The target is acyl carrier protein from Bacillota: MLAKLKEIIASIMKIDVSGITEASRLKEDLKADSLDKINMLMALEEAYDIEMDEDEALAFKTVGDVVEYLAKEL

The starting antibody Fv, numbered sequentially along each chain: VH: EVKLVESGGGLVQPGGSLKLSCATSGFPFSEYAFYWVRQNSEKRLEWVAFILHNGKYKFYADIVKGRFTISRDNAKNTLYLQMSRLKSEDTAMYYCTRAINYRELLENPDGQPDDWGQGTLVTVSA VL: DIQMTQTTSSLSASLGDRVTISCRASQDISNFLNWYQQKPDGTVKLLIFYASKLVSGVPSRFSGSGSGTDYSLTISNLEQEDIATYFCQQSFSFPLTFGGGTKLEIL

Predicted structure:
Amino acid sequence: MLAKLKEIIASIMKIDVSGITEASRLKEDLKADSLDKINMLMALEEAYDIEMDEDEALAFKTVGDVVEYLAKEL
Amino acid sequence: EVKLVESGGGLVQPGGSLKLSCATSGFPFSEYAFYWVRQNSEKRLEWVAFILHNGKYKFYADIVKGRFTISRDNAKNTLYLQMSRLKSEDTAMYYCTRAINYRELLENPDGQPDDWGQGTLVTVSA
Amino acid sequence: DIQMTQTTSSLSASLGDRVTISCRASQDISNFLNWYQQKPDGTVKLLIFYASKLVSGVPSRFSGSGSGTDYSLTISNLEQEDIATYFCQQSFSFPLTFGGGTKLEIL
């Protein structure tokens, strides 16, 4: 799960994902601006064939928040 | 040549409605997200609304939420703003612009974001 | 919401001068800061993105600096065409917010 999420992050953000952990913060550590977060939300919905509530998705602070959400939905 | 042209503004009474259009040409419209931004008579700029390239996600400033609806027609390369229950504080020049992604600007240093268009004036007055 | 403050609303300078316009955010915005120029005719264009990156085609006499909550736009060797109002804007989070603008006049 984390490995697939890192691939999605790499495709959207064009960054080295080798150091990313569940503790990594989306804005502060990954440097995701507001548009980057929306693009990641769309990529996650497409990759996992799910529909995410945008208010819940915007509340994610860390990579671990995303992993936890996906574990519940899948 | 990239062009964004706003239209549909006018004088309207409080409680009225208007639909603004932003006609675009010279770029692949369907690949971009867009904003509406407004500037009041005191020259203050205020973001109004956002729409993603495929229309799936829309966000609004709190002061227009429930009254304004952003939409797009990718077949016509046109962005819209439906405004309802207009108030005097909605009086402003309204602009459309592409959402800026700094990674795209870094990856294509010869590319330029749009200049904003001329805007379209909305006046809400008795 | 993130408040963007430009404490100087109006500024006068002479041709050839170096001017600096300040912008403060109410919280750390991690360099997600843009500078816009609005000419007297109403035309708006992006000058600087990501705090310090110059948009292609913008004269090199424009530069941006800062980090965290404090950011600056510097115009060196001021020219007549630089008469405009300058706005900062954060792109860190919704709602996107602008500073109140700094109007530059040339004596």

All structures and binding effects are computed predictions, not measurements.

## Design 1: heavy-chain Y57V

Heavy-chain Y57V, in CDR-H2, is predicted to weaken binding. The tyrosine lies against target I38, L41, M42 and E54 and hydrogen-bonds to E45. Valine cannot be placed reliably in the model, but it is probably too short to cover this helical surface, and it has no hydroxyl. The starting sequence remains the working design.

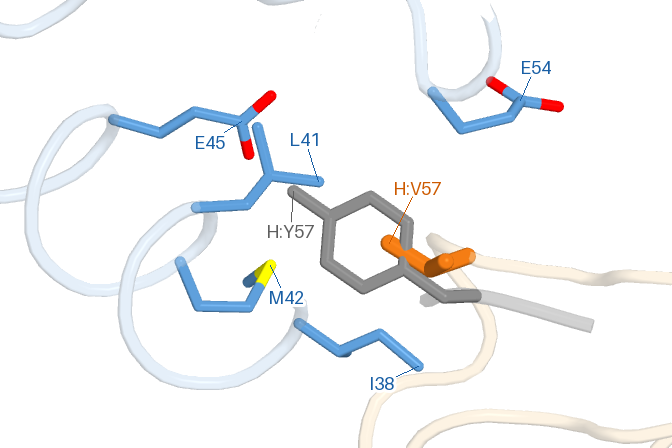
Heavy-chain Y57V, with the old side chain gray, the new one orange, and target I38, L41, M42, E45 and E54 blue. Dashes in these pictures mark polar contacts in a single prediction; the discussion ignores those that don't recur across predictions.

## Design 2: heavy-chain N101L/R103D

The CDR-H3 pair N101L/R103D is predicted to weaken binding greatly and is dropped. Heavy-chain N101 rests on target L35, while R103 touches target M13, hydrogen-bonds to the K31 backbone and forms a salt bridge with D36. The positions of both replacements are uncertain. Aspartate may repel target D36, although the two edits cannot be judged separately.

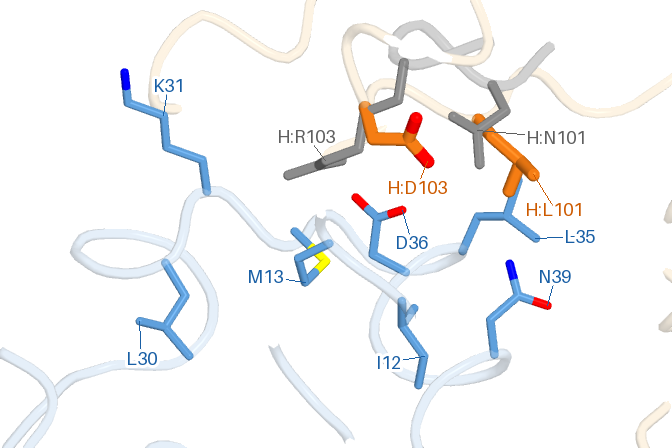
Heavy-chain N101L/R103D near target M13, K31, L35 and D36.

## Design 3: light-chain S93R

In CDR-L3, S93R is predicted to weaken binding. Serine only grazes target K27 and S34. Arginine gains a backbone hydrogen bond to S34 but brings its positive charge close to K27, and repulsion plausibly outweighs the gain. Serine stays.

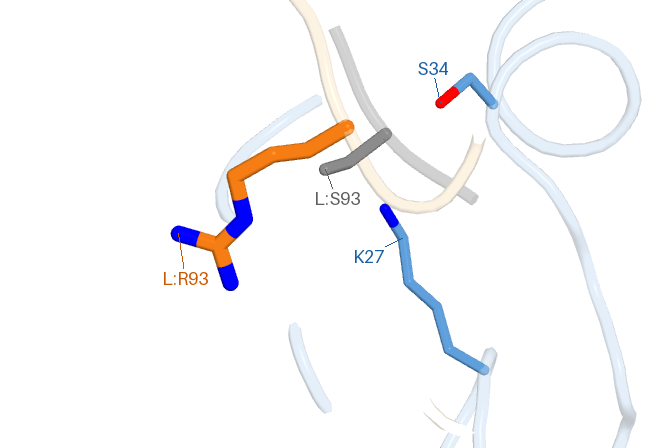
Light-chain S93R beside target K27 and S34.

## Design 4: edits in CDR-H2 and CDR-L3

Heavy-chain L52Y with light-chain S91D is predicted to strengthen binding, and both enter the working design. Leucine reaches only target I38, whereas tyrosine spreads over L35, I38, N39 and M42 and hydrogen-bonds to N39. A ring with a polar tip seems well suited to this mostly hydrophobic patch.

Light-chain D91 adds a side-chain hydrogen bond to target S34, though it sits near the like charge of D33. Either edit could supply the gain.

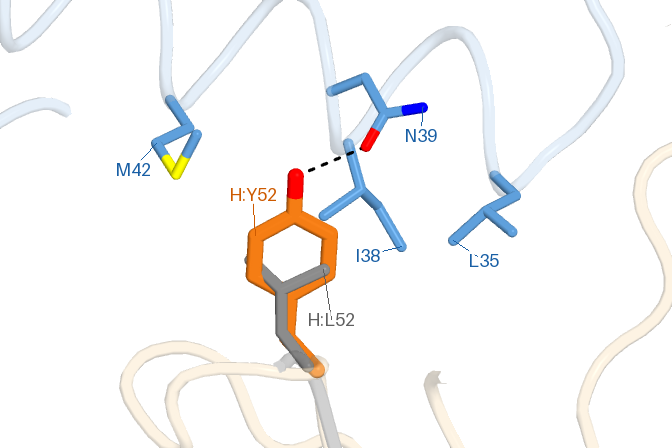
Heavy-chain L52Y against target L35, I38, N39 and M42.

## Design 5: light-chain I29P/F32L/F92W

Together, I29P/F32L/F92W are predicted to strengthen binding and are carried forward. In CDR-L3, light-chain F92 contacts only target K27; the larger tryptophan lies against L26, K27, A32 and K37, and its backbone hydrogen-bonds to K37. In CDR-L1, leucine at 32 keeps target D33 but gives up K27, K31 and A32. Proline at 29 hardly meets the target, yet neighboring light-chain D28 and S30 now engage target K27. The broader reach of tryptophan is a plausible cause, but a reshaped CDR-L1 may also contribute.

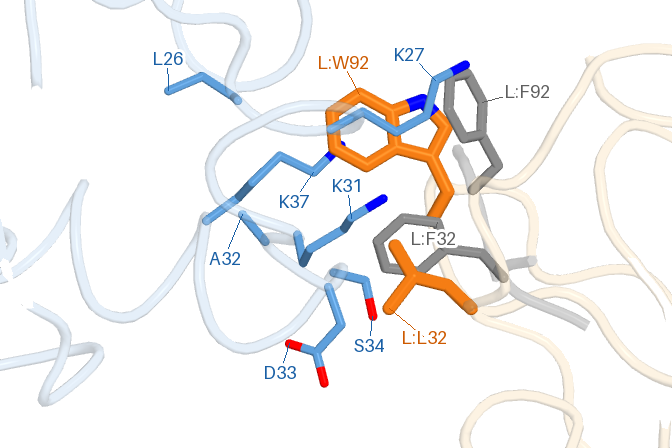
Light-chain F32L/F92W with target L26, K27, K31, A32, D33 and K37.

## Design 6: edits in three loops

Heavy-chain Y57L/Y102K with light-chain S93G is predicted to leave binding about the same, so the working design stands. Leucine at heavy-chain 57 loses target L41 and the hydrogen bond to E45. In CDR-H3, tyrosine at 102 hydrogen-bonds with target K31 and D33, whereas lysine here merely brushes D33. Light-chain 93 remains peripheral. These losses do not explain the neutral result, which may hide opposing effects.

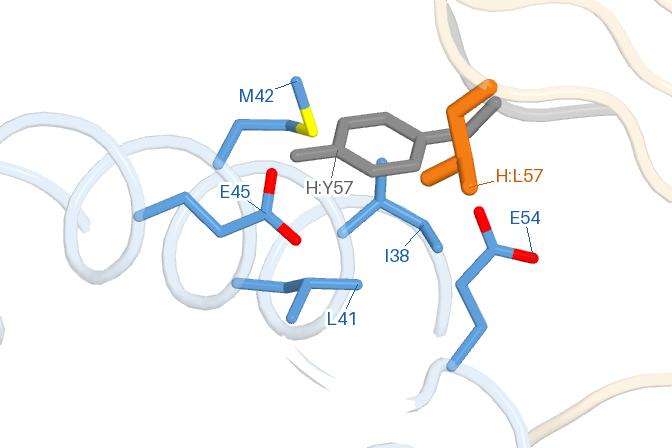
Heavy-chain Y57L near target I38, L41, M42, E45 and E54.

## Design 7: heavy-chain Y52L/Y57H/I100V

The combination Y52L/Y57H/I100V is predicted to weaken binding sharply and is discarded. Returning heavy-chain 52 to leucine loses target L35 and the hydrogen bond to N39. Histidine at 57 hydrogen-bonds to target E45 and E54 but leaves I38 and M42. Position 100, in CDR-H3, makes little contact either way. Reduced coverage of the hydrophobic patch is the likeliest explanation.

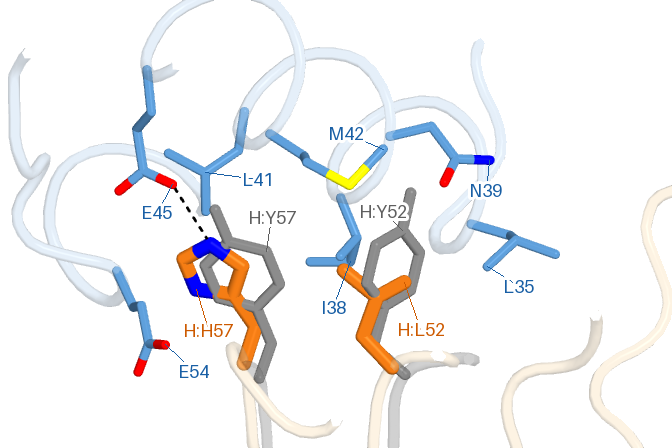
Heavy-chain Y52L/Y57H with target L35, I38, N39, M42, E45 and E54.

## Design 8: heavy-chain R103P

On its own, R103P is predicted to weaken binding greatly. Proline still touches target M13 and D36, but arginine's salt bridge to D36 and hydrogen bonds to the L30 and K31 backbone disappear. Heavy-chain N101 and Y102 also lose contacts, suggesting that proline distorts the loop as well as removing a charged hydrogen-bond donor. Arginine is retained.

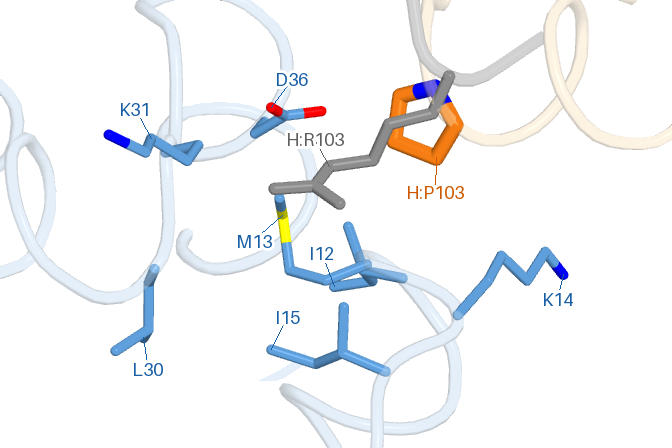
Heavy-chain R103P among target M13, L30, K31 and D36.

## Design 9: heavy-chain Y52N/N101F

Y52N/N101F is predicted to weaken binding substantially, and neither edit is kept. The small asparagine at heavy-chain 52 scarcely reaches target I38 and M42 and makes no hydrogen bond to N39. Phenylalanine at 101 still meets target L35 but cannot make the hydrogen bonds to D33 and D36 that asparagine forms in this comparison. Lost packing and lost polar contacts may both matter.

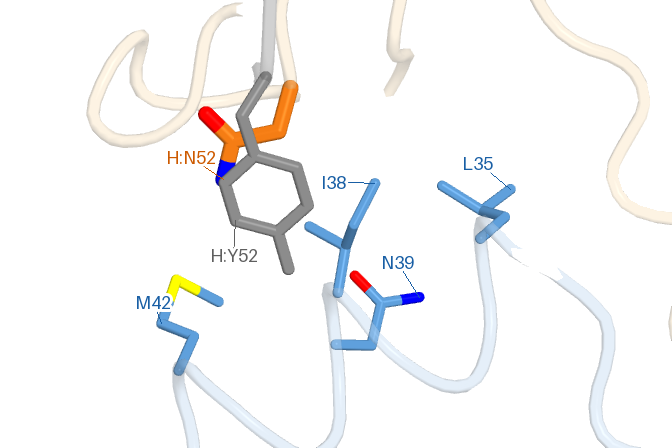
Heavy-chain Y52N facing target L35, I38, N39 and M42.

## Design 10: heavy-chain Y57P/I100V

Pairing Y57P with I100V is predicted to weaken binding severely, leaving the working design unchanged. Proline keeps target I38, M42 and E54 but loses L41 and E45, and the salt bridge from heavy-chain K56 to target E45 also breaks. Valine at 100 remains at the margin of the interface, so the contacts point toward a disturbed CDR-H2 without proving it.

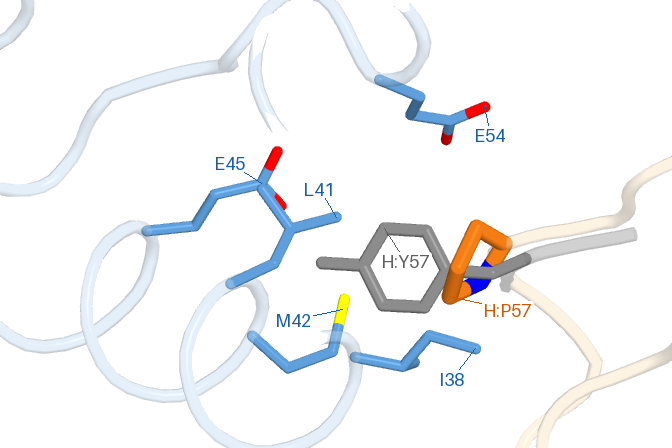
Heavy-chain Y57P near target I38, L41, M42, E45 and E54.

## Design 11: heavy-chain K56H

K56H, in CDR-H2, is predicted to make little difference to binding and is not adopted. Histidine gives up lysine's salt bridge to target E45 and only skims E45 and E54. That bridge therefore appears dispensable, as charge pairs competing with water often are.

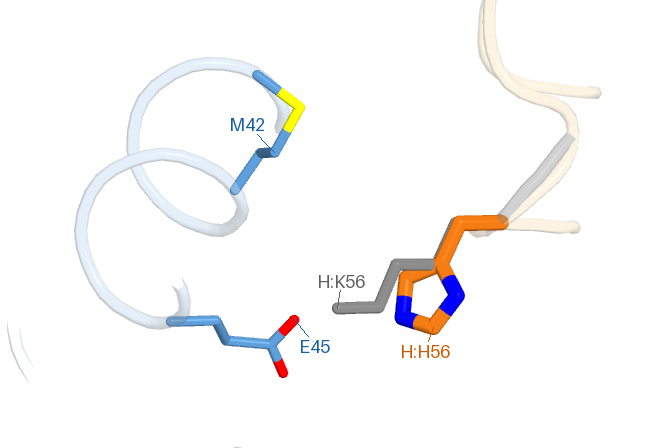
Heavy-chain K56H beside target M42 and E45.

## Design 12: heavy-chain Y102K

Made alone, Y102K is predicted to strengthen binding and joins the working design. Tyrosine's contacts with target K31 and D33 give way to a salt bridge with D33, while light-chain S30 and L32 gain contacts with target K31. A positive charge may be especially useful because light-chain D91 also lies near target D33. In Design 6, the same lysine makes no such bridge, and the accompanying edits may mask its benefit.

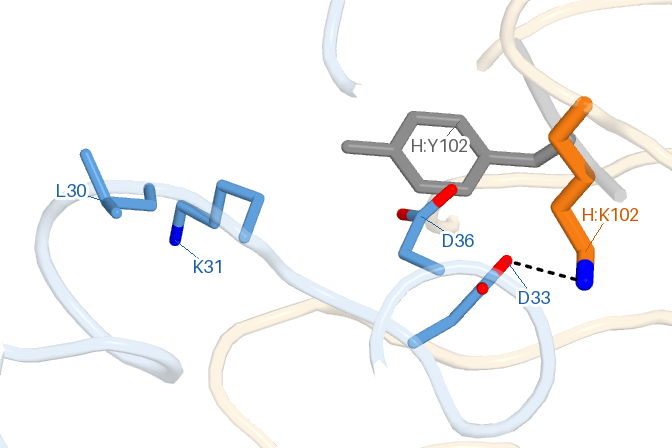
Heavy-chain Y102K with target L30, K31, D33 and D36.

## Design 13: light-chain L32F/W92F

Restoring both original phenylalanines through L32F/W92F is predicted to weaken binding greatly. Light-chain 32 touches target K31 and D33 with either side chain. At 92, phenylalanine picks up target D33 and S34 but loses L26 and K37, and nearby backbone hydrogen bonds are lost too. This supports a role for tryptophan's larger ring, although the positions again change together. Leucine and tryptophan stay.

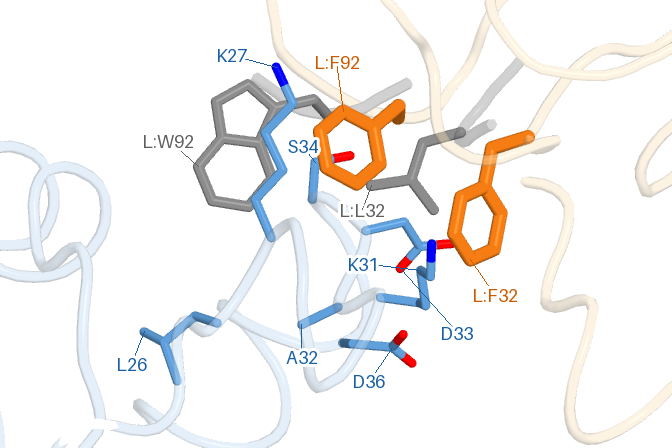
Light-chain L32F/W92F near target L26, K27, K31, A32, D33 and S34.

## Design 14: edits in CDR-H3 and CDR-L3

Heavy-chain A99W/R103Y with light-chain D91Y is predicted to weaken binding sharply and is set aside. Tryptophan adds packing against target S34 and L35. Tyrosine at 103 hydrogen-bonds to target D36 but lacks arginine's salt bridge and bonds to the L30 and K31 backbone. Light-chain Y91 removes the like-charge pairing with target D33, along with the side-chain hydrogen bond to S34. Added aromatic bulk apparently cannot replace these polar interactions.

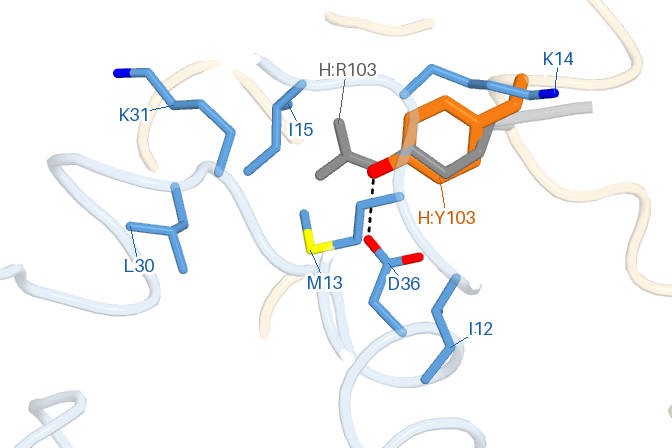
Heavy-chain R103Y among target M13, K14, L30, K31 and D36.

## Design 15: heavy-chain F50Y/R103S/E107K

F50Y/R103S/E107K is predicted to weaken binding substantially and is not kept. In CDR-H2, either ring at 50 rests on target L35 and I38. Serine at 103 offers only a hydrogen bond to target D36. Farther along CDR-H3, lysine at 107 trades a salt bridge with target K14 for hydrogen bonds to the M13 and K14 backbone. Heavy-chain K102 also loses its salt bridge. Removing arginine is a likely cause, given Design 8, but the charge reversal may add to it.

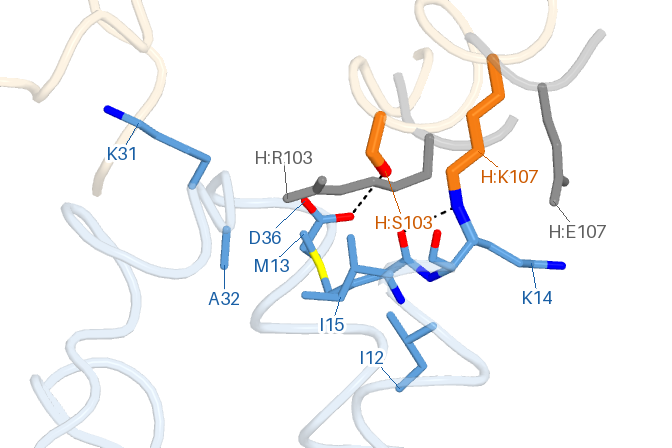
Heavy-chain R103S/E107K with target M13, K14, K31 and D36.

## Design 16: edits in CDR-H2 and CDR-L1

Combining heavy-chain Y57F with light-chain L32Y is predicted to weaken binding greatly, so both are dropped. Phenylalanine preserves much of tyrosine's packing but loses target L41 and, lacking the hydroxyl, the hydrogen bond to E45. Tyrosine at light-chain 32 bonds to the target K31 backbone, while light-chain D28 and S30 lose their hold on target K27. The missing hydroxyl, a displaced CDR-L1 or both could be responsible.

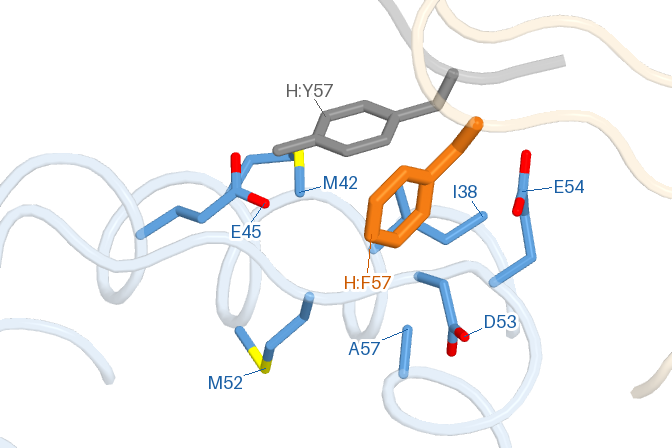
Heavy-chain Y57F near target I38, M42, E45, E54 and A57.

## Design 17: edits in CDR-H3 and CDR-L1

Heavy-chain I100V with light-chain N31G is predicted to leave binding essentially unchanged, and neither is adopted. Both side chains at heavy-chain 100 only graze target L35, and light-chain 31 has no persistent contact. This suggests that I100V is not the main liability in Designs 7 and 10. The salt bridge from heavy-chain K102 to target D33 disappears without evident cost, so that bridge may not fully explain lysine's benefit.

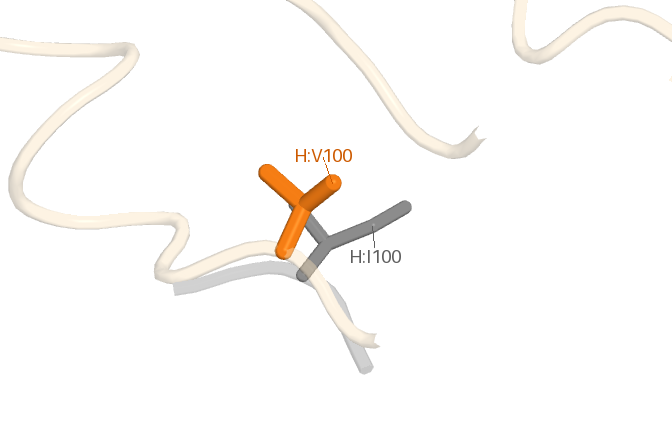
Heavy-chain I100V, with no target residue close enough to be drawn.

## The final design

Design 12 is the best overall, carrying heavy-chain L52Y/Y102K and light-chain I29P/F32L/S91D/F92W. These edits are predicted to strengthen binding greatly over the start, and the interface is modelled with confidence.

Its sequence is: VH: EVKLVESGGGLVQPGGSLKLSCATSGFPFSEYAFYWVRQNSEKRLEWVAFIYHNGKYKFYADIVKGRFTISRDNAKNTLYLQMSRLKSEDTAMYYCTRAINKRELLENPDGQPDDWGQGTLVTVSA VL: DIQMTQTTSSLSASLGDRVTISCRASQDPSNLLNWYQQKPDGTVKLLIFYASKLVSGVPSRFSGSGSGTDYSLTISNLEQEDIATYFCQQDWSFPLTFGGGTKLEIL

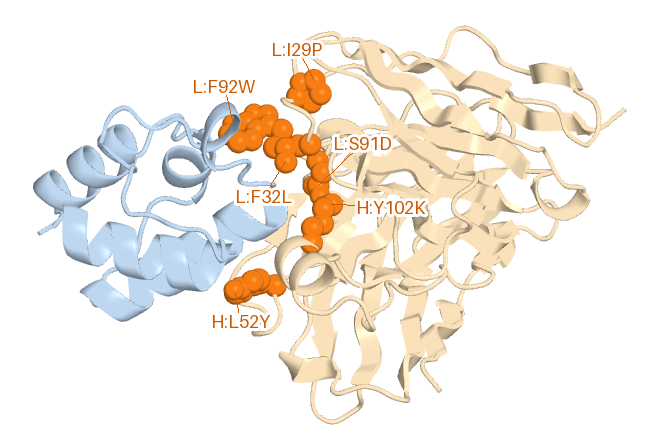
The whole final complex, with the target pale blue, the binder pale orange and side chains that differ from the start as orange spheres.

The predictions favor aromatic side chains over the target's helical patch around L35, I38 and M42. Heavy-chain F50 and F59 and light-chain F94 supply packing, while heavy-chain Y52 and Y57 combine it with hydrogen bonds to target N39 and E45. Around target D33 and D36, they favor positive charge: lysine at heavy-chain 102 and especially arginine at 103, which also reaches the target backbone. On the light chain, they favor a broad tryptophan at 92 against target L26, K27 and K37, together with light-chain P29, L32 and a hydrogen-bonding D91, although none of these is tested alone.

The edits to avoid, by the same predictions, are replacing heavy-chain R103, shrinking heavy-chain Y52 or Y57, restoring phenylalanine at both light-chain 32 and 92, and placing a positive charge at light-chain 93 beside target K27.